# Fitting a nanobody to ribosomal protein L9

A glycine sits just past the end of a helix in 50S ribosomal protein L9 from Anaerolineae, at a site rich in lysine and arginine. Here a nanobody is altered against that site, each variant being compared with the best design so far, the parent. The structures and all gains, losses and ties are computed estimates, not measurements.

Target sequence, possibly a single domain: MRGIRVTKESRKIDVVLVAARYTSKGDRVRVAKGYVRRGPIWGDLMLLPRKDLVERLKSGERIVVGEHAEVPGSFHTVAKVRLDEGRGGEKLVADGKDGVGDELGLPLY

Starting nanobody: QVQLVESGGGLVQPGGSLRLSCVASGFTDDDYVMNWFRQAPGKEREFVAGVDSDLDVTYYADSVKGRFTVSRDDAKNTVYLQMNSLKPEDTGVYYCKRKDYDRDEFLWGQGTQVTVSS

Numbering runs sequentially along each chain, without an antibody scheme. Every swap is in the nanobody.

## Asn35 to Pro and Tyr101 to Phe

What happens when CDR1 and CDR3 each lose a polar group? Binding is predicted to strengthen, and this variant becomes the parent. Asn35 hydrogen-bonded to the backbone of target Lys58, whereas proline rests on target Gly60. Phe101 keeps tyrosine's packing on target Lys12 and Arg62 but loses Arg11 and the hydrogen bond to Asp14. Neither swap can be credited alone.

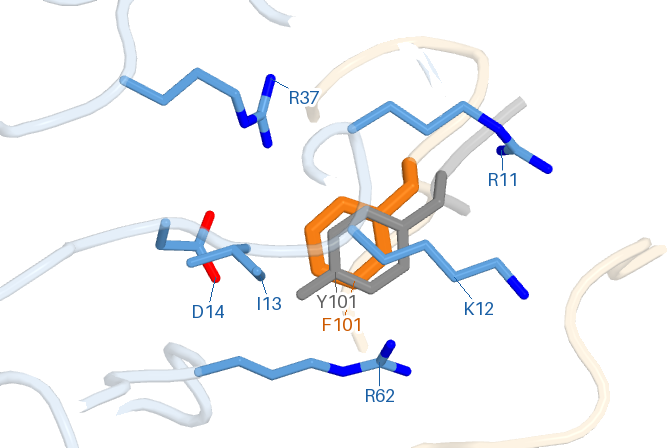
Tyr101 to Phe near target Arg11, Lys12, Asp14 and Arg62, with the old side chain gray, the new orange and the target blue. Here and below, any dashes link polar atoms that lie close in one sampled model; the description keeps to bonds found in a majority of the models.

## Asp102 to Glu

Does a longer acid in CDR3 matter? The swap is predicted to be neutral, so the parent stays. Aspartate only grazes target Arg11, and glutamate finds no lasting partner.

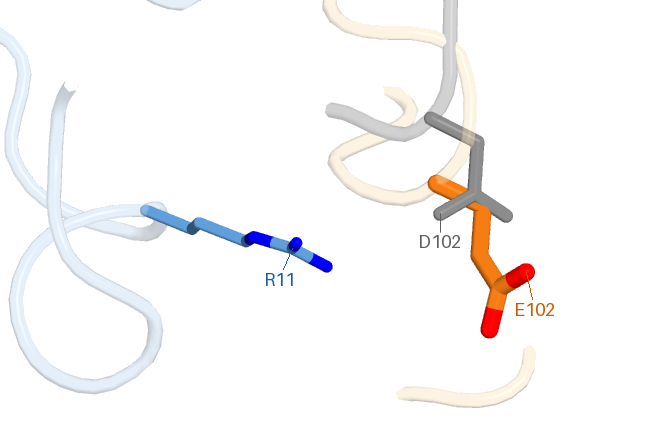
Asp102 to Glu beside target Arg11.

## Leu55 to Val

How does a shorter hydrophobic residue fare in CDR2? It is predicted to weaken binding and is dropped. Leucine lies against target Lys80, Arg82 and Asp95, while valine merely brushes Lys80 and Asp95. It probably lacks the reach to cover the long carbon stems of the basic residues.

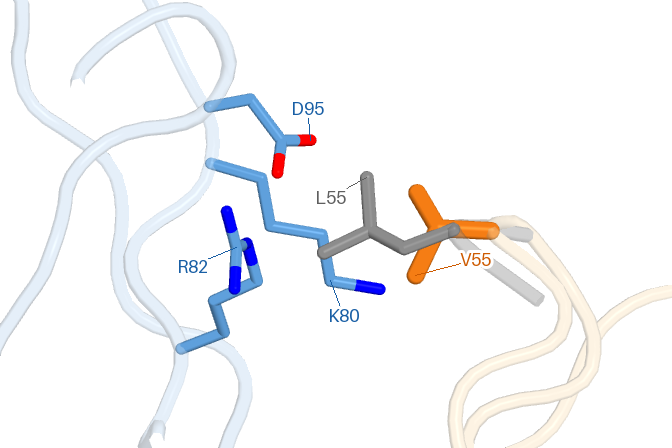
Leu55 to Val with target Lys80, Arg82 and Asp95.

## Leu55 to Phe and Lys97 to Tyr

What do aromatic rings do here and in CDR3? They bring a large predicted loss, and the parent stands. Leu55 had its packing around target Lys80, and Lys97 hydrogen-bonded to target Ser59. The variant cannot be placed reliably on the target, so no new contacts can explain the result.

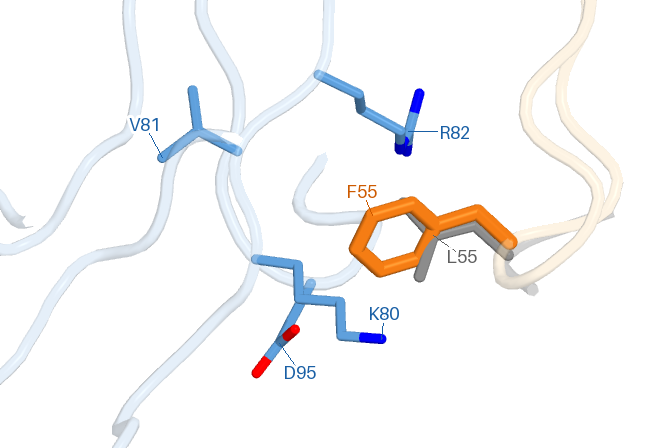
Leu55 to Phe near target Lys80, Arg82 and Asp95.

## Val33 to Pro

How does CDR1 take a second proline? The variant is predicted to bind more tightly and becomes the parent. Both valine and proline sit on target Gly60, but nanobody Tyr32 now hydrogen-bonds to target Asp14, and nanobody Pro35 and Lys97 press against target Ser59. Although some other contacts go, proline's restricted backbone may hold the loop in a better shape.

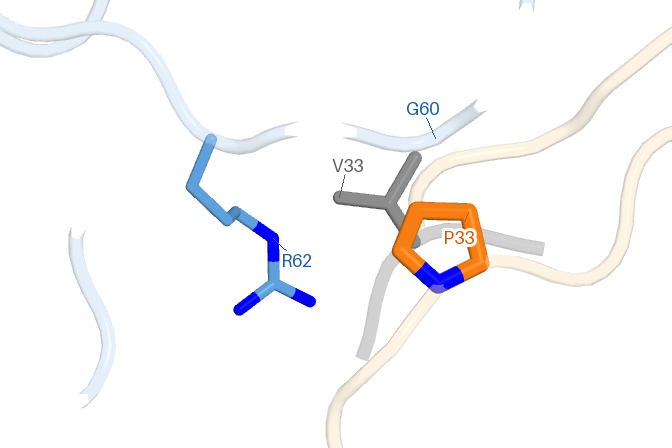
Val33 to Pro with target Gly60 and Arg62.

## Pro35 to Asn and Asp104 to Tyr

What if asparagine returns while CDR3 gains a ring? The pair falls far behind in the prediction and is discarded. Pro35 leaned on target Ser59, but asparagine hardly reaches that stretch. Asp104 formed a salt bridge with target Arg37 and a hydrogen bond to the Gly39 backbone; tyrosine only packs against those two and Pro40. Either swap could be responsible.

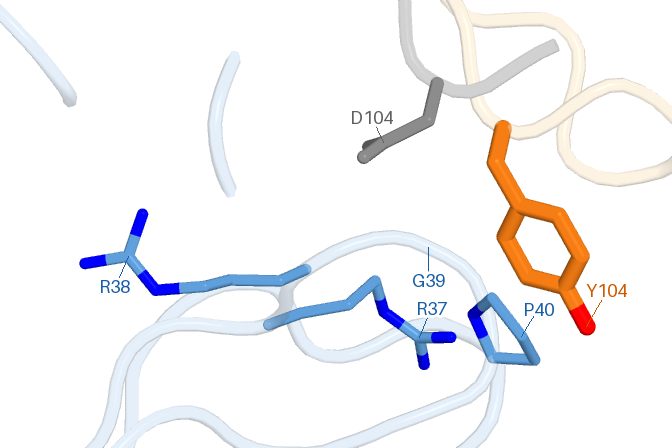
Asp104 to Tyr with target Arg37, Gly39 and Pro40.

## Asp104 to Glu

Are the two acids interchangeable here? Glutamate is predicted to be deleterious, so aspartate stays. It keeps the hydrogen bond to target Gly39 and touches Arg38, but loses the Arg37 salt bridge. The longer side chain may fit poorly against this target loop.

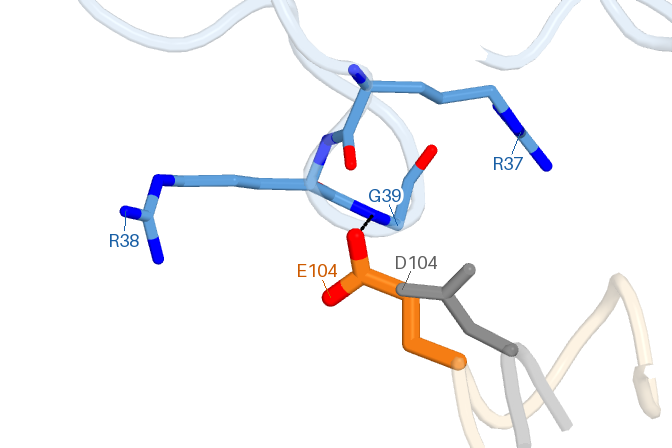
Asp104 to Glu with target Arg37, Arg38 and Gly39.

## Asp102 to Glu in the current parent

Does this swap behave differently now that Pro33 is present? The prediction again shows essentially no change, and the parent is retained. Neither acid holds a steady contact with the target.

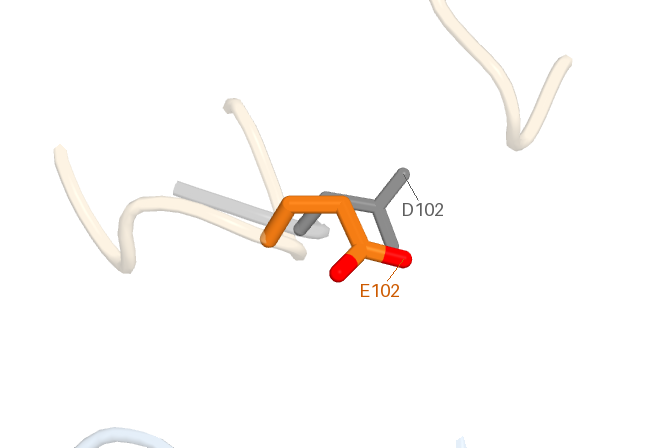
Asp102 to Glu, with no target residue close enough to draw.

## Phe101 to Gly

What does removing a whole CDR3 side chain do? Predicted binding is about the same, and phenylalanine is kept. The ring lay on target Lys12 and Arg37, while glycine scarcely meets Arg37. The contacts do not explain the tie, a reminder that touching the target need not mean contributing much.

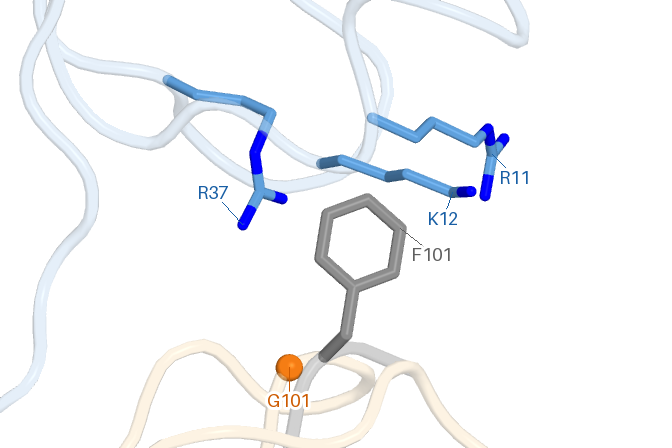
Phe101 to Gly near target Arg11, Lys12 and Arg37.

## Leu55 to Tyr and Lys99 to His

How do these rings in CDR2 and CDR3 compare with the parent? They are predicted to weaken binding greatly and are not kept. Tyr55 still meets target Lys80 but trades Arg82 for Arg62. Lys99 formed salt bridges with target Asp14 and Glu61; histidine, shorter and mostly uncharged, makes neither and just skims Arg37. That loss is a plausible cause, though not separable from the other swap.

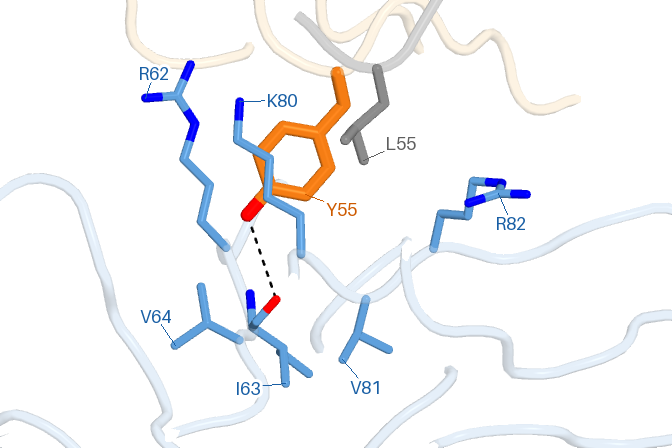
Leu55 to Tyr near target Arg62, Lys80 and Arg82.

## Asp104 to Gln and Phe106 to Asn

What comes of two amides in CDR3? The result is a large predicted loss, leaving the parent in place. Gln104 still touches target Gly39, without aspartate's salt bridge or hydrogen bond. Phe106 covered target Ser59 and Glu61, whereas the small, polar asparagine makes no stable contact. Both losses may count.

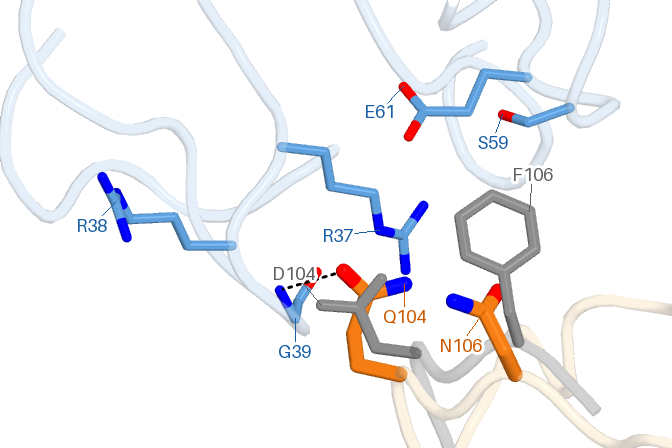
Asp104 to Gln and Phe106 to Asn with target Arg37, Gly39, Ser59 and Glu61.

## Val57 to Gln and Phe106 to Met

What about flexible side chains in CDR2 and CDR3? This variant is predicted to bind far more weakly and is set aside. Val57 had only a glancing contact with target Arg82, while Phe106 rested on target Ser59 and Glu61. No dependable arrangement of the complex emerges, so the cause stays open.

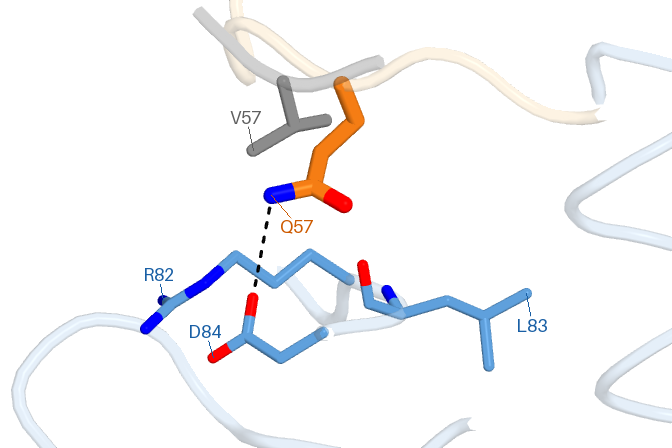
Val57 to Gln near target Arg82, Leu83 and Asp84.

## Ser53 to Thr and Asp104 to Pro

How does an extra methyl in CDR2 combine with a proline in CDR3? The pair comes out ahead in the prediction and becomes the parent. Neither residue at position 53 steadily touches the target. Pro104 gives up aspartate's bonds to target Arg37 and Gly39 and packs on Arg38, while nanobody Phe37 gains contact with target Ser59. A stiffer CDR3 might offset the lost bonds, but threonine could contribute indirectly.

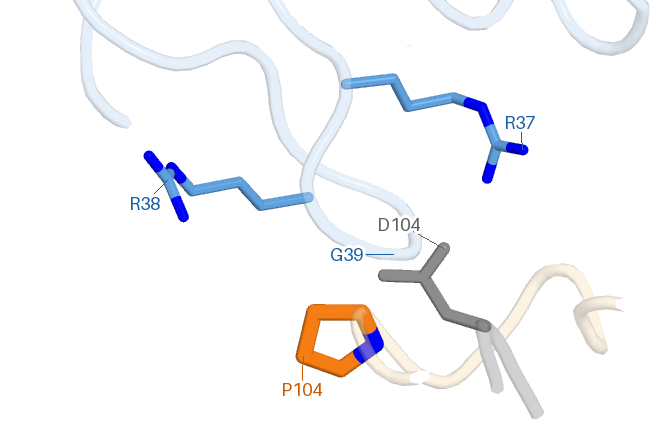
Asp104 to Pro with target Arg37, Arg38 and Gly39.

## Pro33 to Leu and Pro104 to Asp

What happens when two prolines are replaced? Predicted binding weakens sharply, so both remain. Leu33 touches target Gly60 and Arg62 just as proline did, and Asp104 exchanges the Arg38 contact for its former bonds. However, nanobody Tyr32 loses its hold on target Asp14. Loop shape may matter more than the recovered salt bridge.

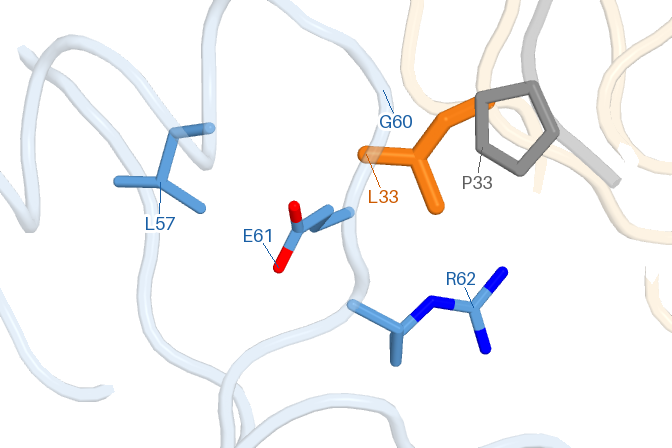
Pro33 to Leu near target Gly60, Glu61 and Arg62.

## Tyr32 to Trp

How does a larger aromatic fare in CDR1? It gives a predicted loss and is dropped. Tyrosine hydrogen-bonds to target Asp14 and nestles against Asp14, Gly60 and Arg62. Tryptophan keeps only the hydrogen bond, suggesting that the close packing matters too.

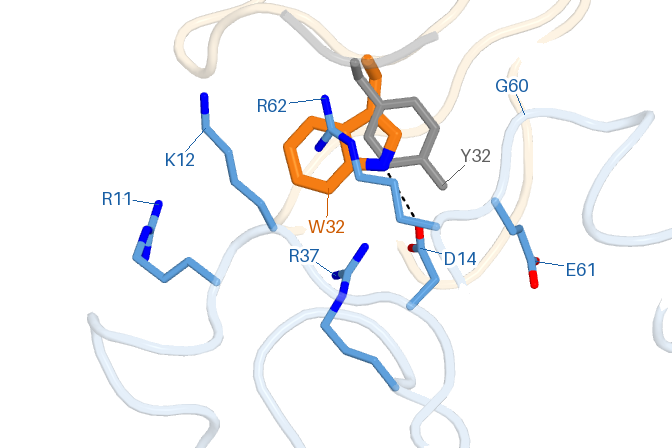
Tyr32 to Trp with target Asp14, Gly60 and Arg62.

## Tyr32 to Lys and Tyr59 to Ile

What if tyrosines in CDR1 and CDR2 both go? The variant comes out behind in the prediction, and the parent holds. Lys32 forms a salt bridge with target Asp14, but loses the ring's packing and brings positive charge near target Arg37. Ile59 still touches target Leu83 but, lacking a hydroxyl, loses the hydrogen bond to its backbone. Each could contribute.

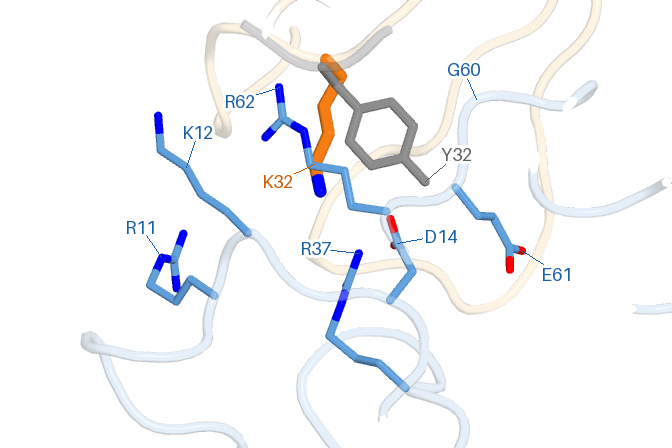
Tyr32 to Lys with target Asp14, Arg37, Gly60 and Arg62.

## What this target favors

The best design carries Pro33, Pro35, Thr53, Phe101 and Pro104. It is predicted to bind much more tightly than the start, with a confidently modelled interface.

Final nanobody: QVQLVESGGGLVQPGGSLRLSCVASGFTDDDYPMPWFRQAPGKEREFVAGVDTDLDVTYYADSVKGRFTVSRDDAKNTVYLQMNSLKPEDTGVYYCKRKDFDRPEFLWGQGTQVTVSS

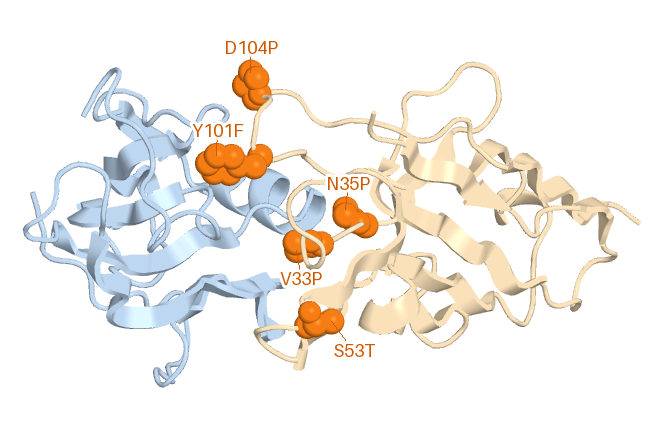
The final complex, with the target pale blue, the nanobody pale orange and the changed side chains as orange spheres.

The predictions favor close packing over target Ser59, Gly60, Glu61 and Arg62, supplied by nanobody Tyr32, Pro33, Pro35 and Phe106. Single swaps support tyrosine at 32, proline at 33 and leucine at 55, against target Lys80. Evidence for compact prolines at 35 and 104, and an aromatic at 106, comes only from paired swaps.

Around this center, the model pairs nanobody Asp31, Asp54, Lys65 and Lys99 with target Lys12, Lys80, Glu85 and Glu61, respectively. Nanobody Lys97 and Tyr59 add hydrogen bonds to target Ser59 and Leu83. Positions 101 and 102 appear tolerant of the swaps tried.

The predictions discourage tryptophan at 32, valine at 55 and longer side chains at 104, and, less certainly, rings at 55 or replacing Lys97, Lys99 or Phe106. Despite the site's many basic residues, they appear to reward snug fit and restrained loops over collecting salt bridges.